# Mutating a minibinder along the edge of a TatD related DNase

The target, a bacterial TatD related DNase: MGLDGPRFYKSLDIQKHVFRSVLERCAEAGGKILTVHSVRSVPAVLEMVERYLPQDRGTVVLHWFTGSKSEARRAATLGCYFPVNAEMTRSDRGRALVTELPIDRILTETDGPFTHIDGRPSESADVNTTVAAIADVRKLPVDAVATAVRSNLRFLLGRRP

The starting 63-residue minibinder: LKELFKKYRYIFVSFNGKPGAKLKIYFANKELAEKVRKLFKKEGFSPSVVVDDDDFVVIIEAV

Folding the sequences together gives this model.
């Protein structure tokens, strides 16, 4: 990148160094669920996850994913999960994203402990609302989406070193 | 850092590619946030801990 702005590249390089340290320590410890909010940094995050956090050493959950379809597919190949919240199902942009996400990697943001800093789950009514909205967007039966989300969460939580 | 992460299964990180943005690591525990701050300080970064709502956030800047 031949652009000006040493401060821009210095900031990104520093974030990469810190994130690498986090990833390496997660891989060393094993069994961690790492929730990442990536803003205009999806390629960098995916590159580093691929390099420093083997899939059997930890799992990444991509909070508020805003990447492309190809980036979503790459993230899914790396074992990442995509929590969906009700707000994402209400906007045209969010509905387009939900349509493109792999069904076997979809969670609800209000389901599971990884969407809260201390790991506490959300209210079950919010889960049902989000599941129904996902089903509407994807033209699937509500029960099929509920089963998929529950299975995805169970698989994620059962992956311990 | 390995021993600290052993106690907590869930880690929350904000990685922001916008100019001037900083990496943030969120903890529900002040003691853990401070230990992580000290580790990054020892490695030559300029870390700080701030309170954001009920969370303790380690923010990493350049030296």
């Amino acid at each position: 990148m031949g652009l000006d702005g040493p401060r821009f590249y210095k900031s990104l390089d520093i974030q990469k160094h810190v994130f690498r340290s986090v990833l390496e320590r997660c891989a060393e410890a094993g069994g961690k669920i790492l929730t990442v909010h990536s803003v205009r940094s999806v390629p960098a995050v995916l590159e580093m996850v691929e390099r420093y956090l083997p899939q059997d050493r930890g799992t990444v959950v991509l909070h508020w994913f805003t990447g492309s379809k190809s980036e979503a597919r790459r993230a899914a190949t790396l074992g990442c999960y995509f929590p969906v919240n009700a707000e994402m199902t209400r906007s045209d942009r969010g509905r387009a994203l939900v349509t493109e996400l792999p069904i076997d990697r979809i969670l609800t943001e209000t389901d599971g402990p990884f969407t809260h800093i201390d790991g506490r789950p959300s209210e079950s009514a919010d889960v049902n609302t989000t599941v129904a909205a996902i089903a509407d967007v994807r033209k699937l039966p509500v029960d099929a989406v509920a089963t998929a989300v529950r299975s995805n969460l169970r698989f994620l939580l059962g992956r311990r070193p | 850092l390995k021993e600290l992460f052993k106690k907590y299964r869930y880690i929350f990180v904000s990685f922001n590619g916008k100019p001037g943005a900083k990496l943030k690591i969120y903890f529900a525990n002040k003691e853990l946030a401070e230990k992580v701050r000290k580790l990054f300080k020892k490695e030559g970064f300029s870390p700080s801990v701030v309170v954001d709502d009920d969370d303790f956030v380690v923010i990493i800047e350049a030296v």

The site centred on an exposed target strand, I33 to V39, which paired with the binder's first strand through backbone hydrogen bonds. On one side lay a target helix carrying Q15, V18, F19 and V22. On the other lay a target loop running from P113 to D118.

Every structure and outcome here was computed, with effects inferred by comparing predicted interfaces, and nothing was measured. Each candidate was made from the best design so far, the parent, and compared with it.

## The chain ends and the first helix

Under V63N, predicted interaction with the target was about the same, and the parent was kept. Neither valine nor asparagine made a lasting target contact at the binder's last position.

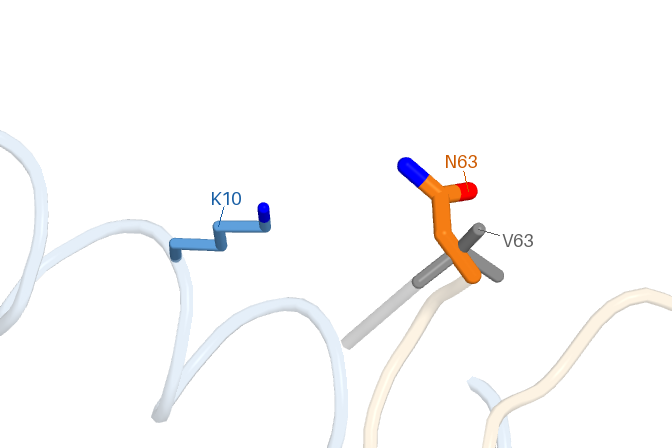
V63N near target K10, with the old side chain in gray, the new one in orange and target residues in blue. Only one of the repeated predictions is pictured each time, with dashes for its possible hydrogen bonds; a bond that most other predictions lack is treated as absent in the text.

The K2R/F5L/R9P/Y10I candidate seemed to hurt modelled binding and was dropped. Binder R2 gained a salt bridge with target E28, but L5 lost the phenylalanine's contacts with target V22, R25 and C26. Proline at binder position 9 gave up the arginine's hydrogen bonds to the backbone of target G31 and L157. Those losses probably outweighed the salt bridge.

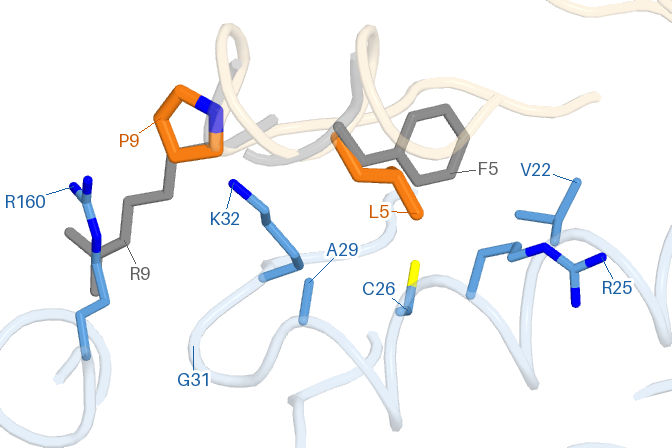
R9P and F5L with target V22, R25, C26, G31, K32 and R160.

When K2N/K6Y/S14N/G20Y was introduced, predicted binding was greatly weakened. In the parent, binder K2 lay against target E28 and K6 made a backbone hydrogen bond with target K32, while S14 and G20 only grazed the target. The candidate could not be placed reliably, which left the cause unclear.

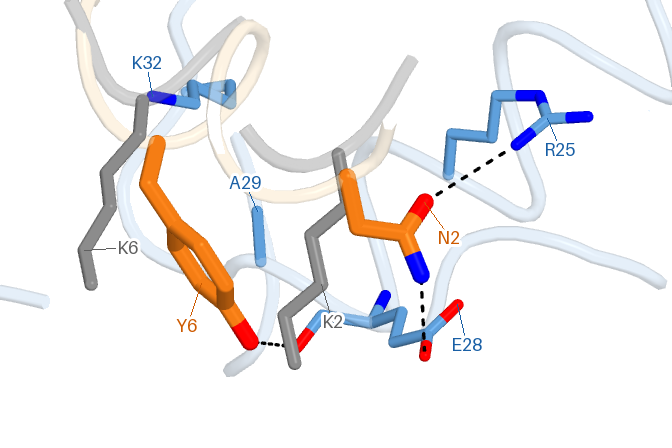
K6Y and K2N with target R25, E28, A29 and K32.

## The paired strand and its neighbouring loops

Under I11L, the computed interaction was essentially unaffected, so the parent stayed. Leucine kept the backbone pairing with target I33 and T35 and the contact with target L34, though it no longer reached target K32. Either aliphatic shape appeared to fit.

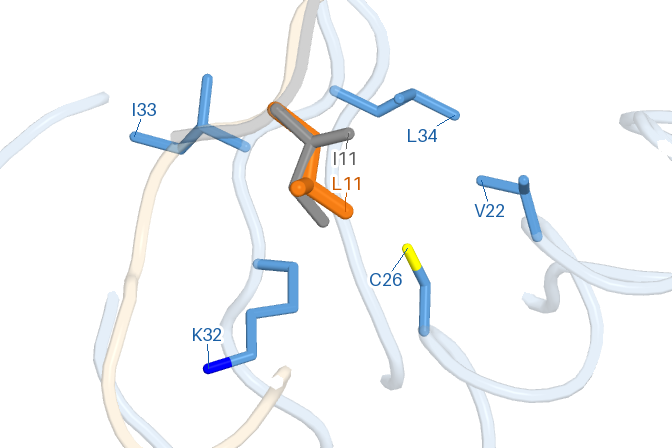
I11L with target V22, C26, K32, I33 and L34.

The I11L/K22Y/L23Y/D55Y candidate seemed to hurt badly, with no dependable complex predicted. Since I11L alone was tolerated, suspicion fell on the tyrosines. One replaced binder L23, which had nestled against target Q15, V18 and F19, where a ring may have been too bulky. The others replaced binder K22, at the fringe near target Q15, and D55, beside target I117.

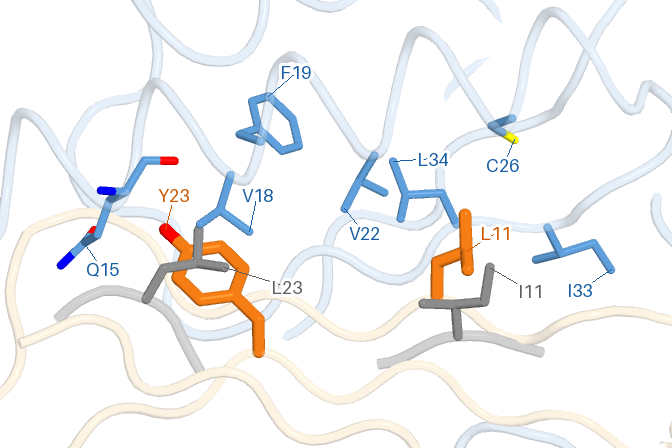
I11L and L23Y with target Q15, V18, F19, V22 and L34.

Introducing A21D weakened predicted binding. The backbone of binder A21 had hydrogen-bonded to target S11 and Q15, and with aspartate the binding arrangement became uncertain. A larger, charged side chain may have disturbed this loop's close approach.

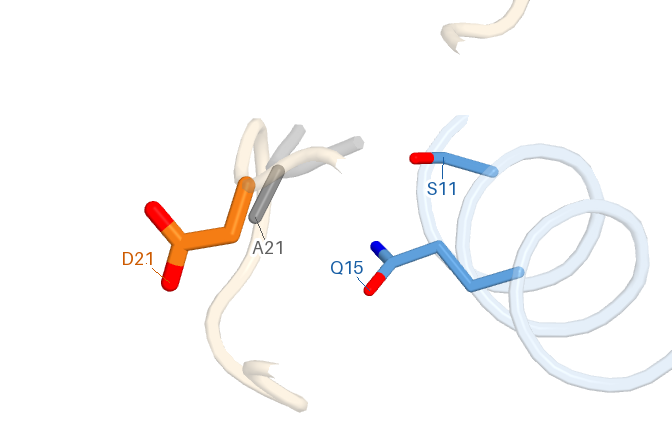
A21D with target S11 and Q15.

Under Y10L/K18W/Y26W/F40V, interaction was predicted to be disfavoured. These mutations were spread across the site: binder Y10 had touched target I33 and P113, K18 target V39 and R40, Y26 target I117, and F40 target V18 and S21. Without a trustworthy model of the complex, none could be singled out.

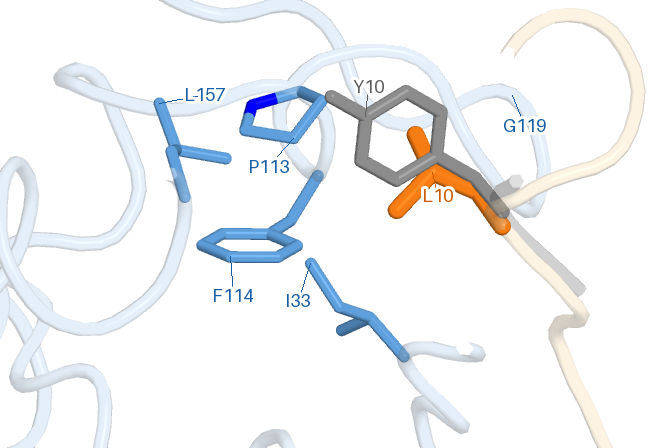
Y10L with target I33, P113, F114 and L157.

The K6R/I11F/G20L/D55E candidate seemed to do heavy damage to predicted binding, and its position on the target was again uncertain. Phenylalanine at binder position 11 may have crowded target L34, and leucine would have restricted the loop at binder G20. Both explanations remained guesses.

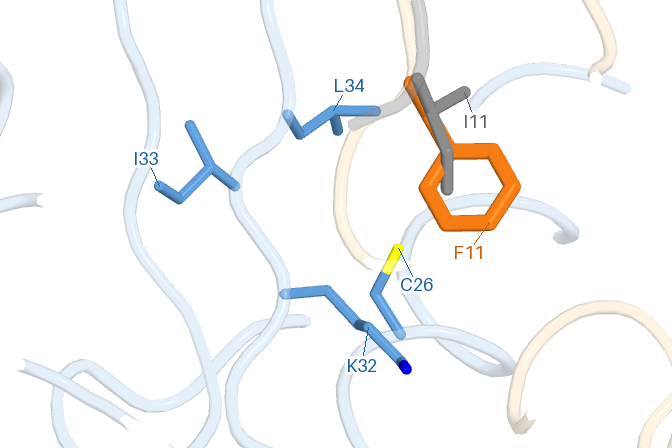
I11F with target C26, K32, I33 and L34.

With F5H/Y10W/V13L/I25R, computed binding fell sharply and no reliable pose emerged. Binder F5 became more polar beside target V22 and C26, and I25 became charged near target V18 and V22. Binder V13, against target F19, lost the beta branching that suits a strand. Any of these, or the bulk of Y10W, could have contributed.

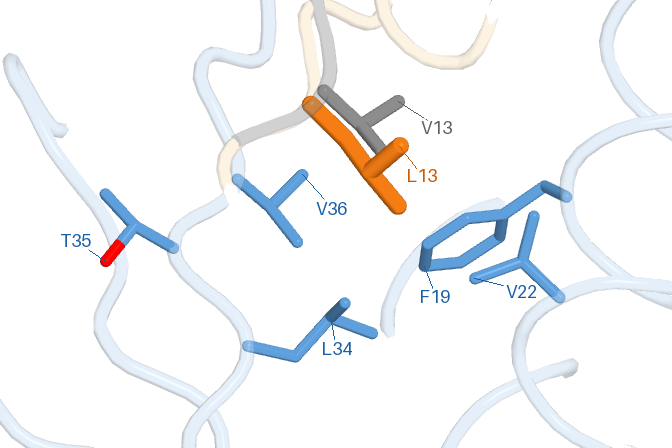
V13L with target F19, V22, L34, T35 and V36.

Under Y10I/I11L/V13I/A21G, predicted interaction hardly changed, and the parent was retained. Binder I10 still met target I33 and P113, and I13 added target L34 to its contact with F19. Binder G21 kept the hydrogen bond to target Q15 but not to S11. The strand stayed paired, suggesting that it tolerated these hydrophobic substitutions.

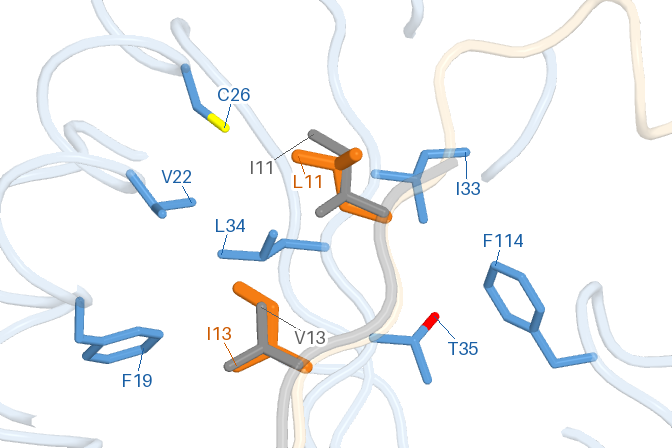
V13I and I11L with target F19, V22, I33, L34 and T35.

## Against the target helix

The R9H/Y10R/F15L/F40Y candidate seemed to hurt the modelled interaction. Binder F15 had filled a pocket lined by target L12, Q15, K16, F19, S41 and V45, whereas leucine's side chain reached only F19 and V45. Binder H9 lost the arginine's hydrogen bonds, and R10 lost contact with target I33. A new hydrogen bond from binder Y40 to target S21 apparently did not compensate.

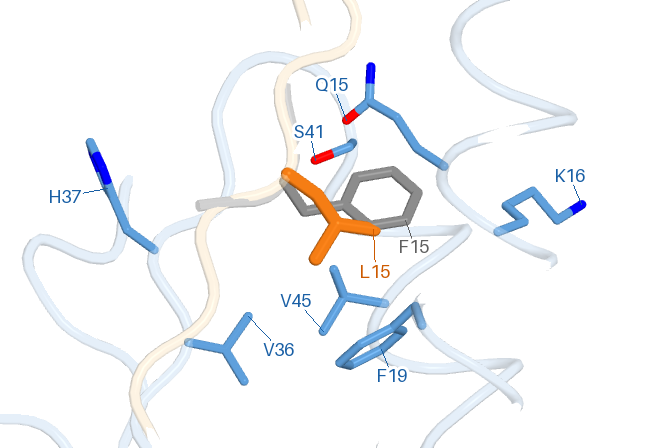
F15L with target Q15, K16, F19, S41 and V45.

When L23V was introduced, predicted binding weakened. Valine still touched target Q15 and V18 but fell short of F19, and binder F15 also lost contact with target L12. Leucine's extra length probably helped seal this hydrophobic patch.

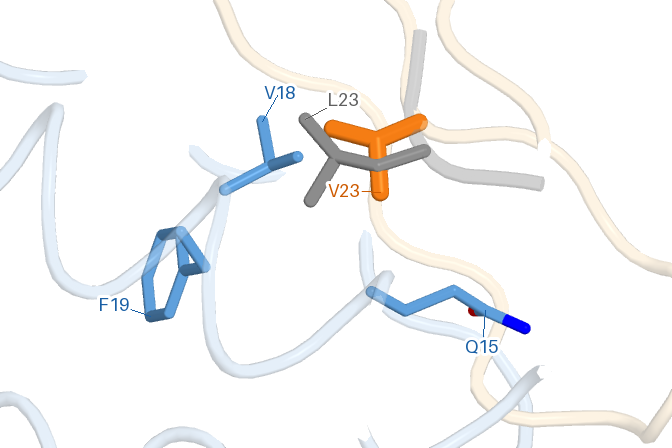
L23V with target Q15, V18 and F19.

## The two faces of the paired strand

Under K2H/F12Y/L23H/Y26M, predicted interaction was strongly disfavoured, with no convincing placement of the binder. L23H put a polar ring beside target V18 and F19. F12Y and Y26M both altered binder residues facing target I117, and K2H altered the partner of target E28. Their separate effects could not be resolved.

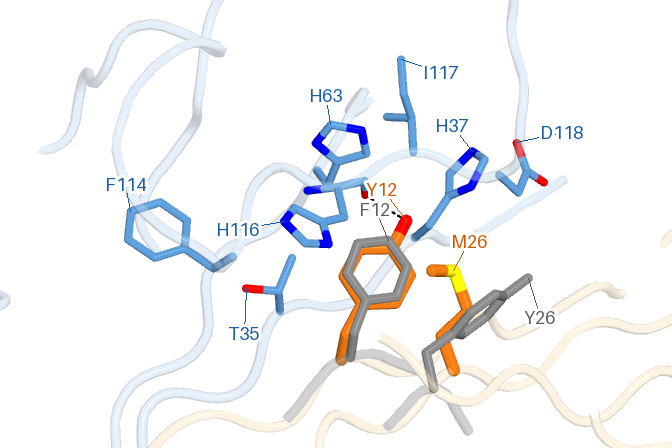
F12Y and Y26M with target T35, H63, H116, I117 and D118.

V13A seemed to hurt predicted binding severely, even on its own, and the complex could no longer be modelled with confidence. Binder V13 had rested against target F19 while its backbone paired with target T35 and H37. Alanine can make the same backbone bonds, so the likely causes were lost hydrophobic bulk and a weaker preference for strand geometry.

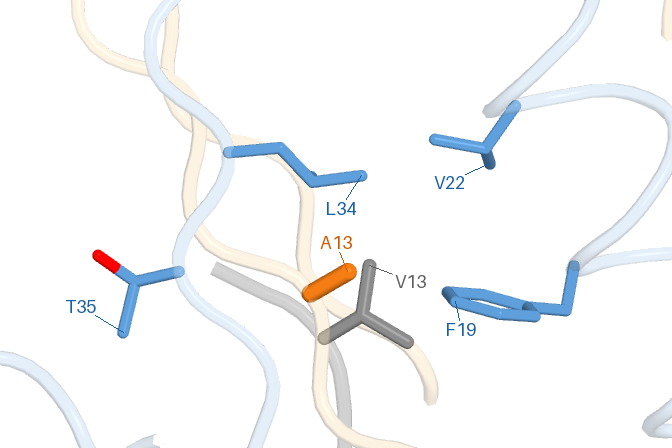
V13A with target F19, V22, L34 and T35.

When F12K was introduced, predicted binding improved greatly, and this candidate became the parent. Phenylalanine had sat against target T35, H63 and I117. Lysine kept the T35 contact and formed a hydrogen bond to the backbone of target H116, while nearby binder S14 gained one to target D118. Lysine's long carbon chain and terminal amine plausibly suited this partly polar spot, offering both packing and a donor that the ring lacked.

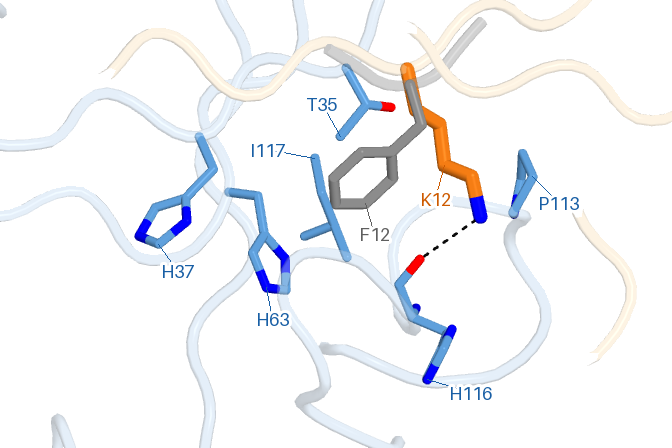
F12K with target T35, H37, H63, P113, H116 and I117.

## Around the target's P113 to D118 loop

Under K12G/A21V/L23A/D53E, the computed interaction was heavily disfavoured against the new parent. Glycine at binder position 12 lost the hydrogen bond to target H116, and E53 only brushed that histidine, which D53 had leaned against. Across the site, binder V21 lost the hydrogen bond to target S11, and A23 retained only target V18. The damage was probably shared.

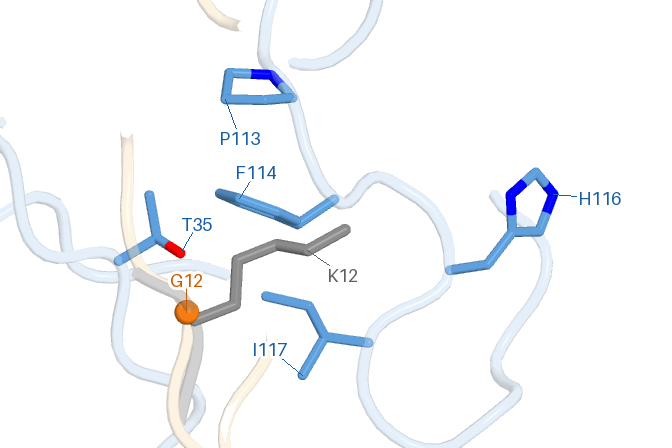
K12G with target T35, P113, F114, H116 and I117.

The I11L/Y26F/F45L/V63N candidate seemed to help predicted binding, and all its mutations were carried into the next parent. Binder F26 stayed against target I117 but gave up the tyrosine's hydrogen bonds to target D118. Binder L45 kept target I14 while losing H17 and V18. Elsewhere, binder K12 gained contact with target I117, P19 with target F8, and K6 with target A29. The contacts did not clearly explain the gain, and I11L and V63N had each been neutral in the starting design.

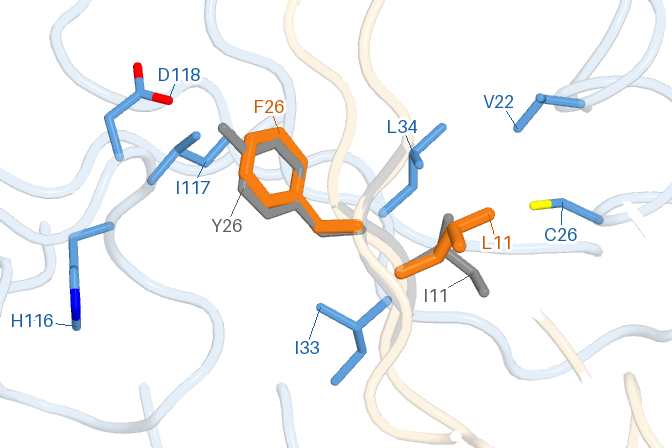
I11L and Y26F with target I33, L34, H116, I117 and D118.

## Along the length of the strand

With F5L/R9P/L11I/S14E, predicted binding was greatly weakened. Binder L5 made no lasting target contact, and P9 lost the arginine's network of hydrogen bonds. Pairing with target I33 disappeared, as did the bonds from binder K12 to the backbone of target P113 and H116. Although binder E14 gained a hydrogen bond to target H37, the strand appeared to have come loose at its start. F5L and R9P had also featured together in an earlier loss.

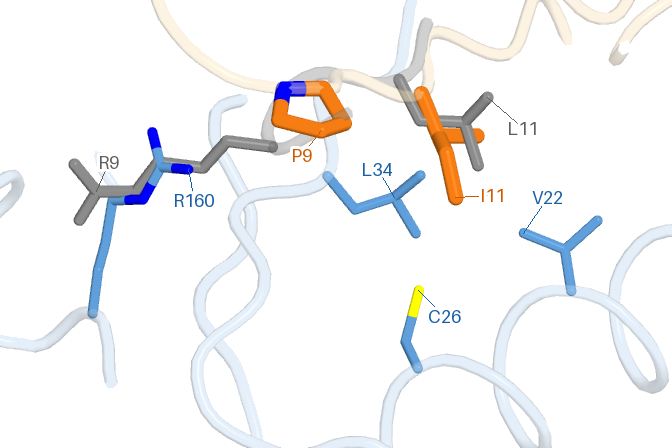
R9P and L11I with target V22, C26, L34 and R160, with the old binder superimposed on the new pose.

Under V13I, predicted interaction was essentially unaffected, so the parent stayed. Isoleucine kept the strand pairing and reached target V22 and L34 as well as F19, but binder L23 lost target F19 and K12 lost target T35. The extra carbon seemed to redistribute the packing without improving it.

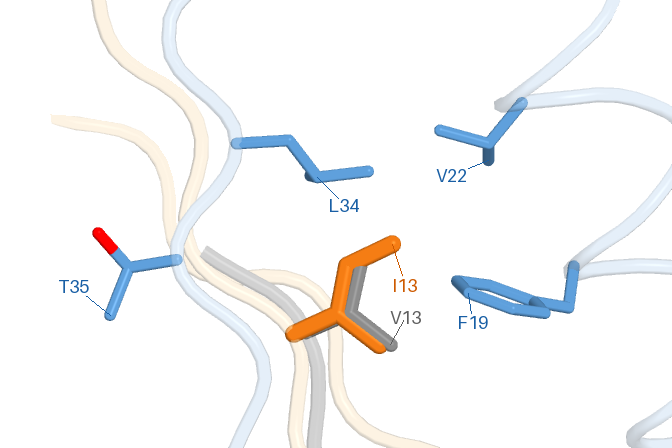
V13I with target F19, V22, L34 and T35.

## The whole interface

The best design carried I11L/F12K/Y26F/F45L/V63N. It was predicted to bind far better than the starting design, and its interface was modelled with confidence.

Its sequence: LKELFKKYRYLKVSFNGKPGAKLKIFFANKELAEKVRKLFKKEGLSPSVVVDDDDFVVIIEAN

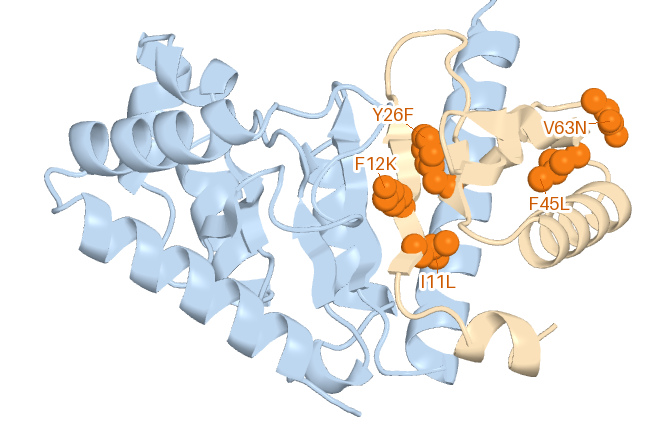
The final complex, with the target in pale blue, the binder in pale orange and the side chains that differ from the start as orange spheres.

The predictions favoured a binder strand paired with target I33 to V39, with different chemistry on its two faces. Toward the target helix, they favoured valine or isoleucine at binder position 13 and leucine at 23, both against target F19, with leucine or isoleucine at 11 beside target L34. On the other face, lysine at binder position 12 gave the clearest single gain, reaching the backbone of the target loop at P113 and H116. Beside it, tyrosine or isoleucine served at binder position 10.

Binder F5, R9 and F15 appeared to anchor the ends of this pairing: F5 against target R25 and C26, R9 bonded to the backbone of target G31 and L157, and F15 in the pocket by target F19 and V45. The case for keeping them was less direct, since they were only changed alongside other mutations.

The predictions argued against alanine at binder position 13, valine at 23 and aspartate at 21, where alanine or glycine seemed to fit. Combinations that put proline at 9, shrank the aromatic anchors or added several bulky rings were also disfavoured.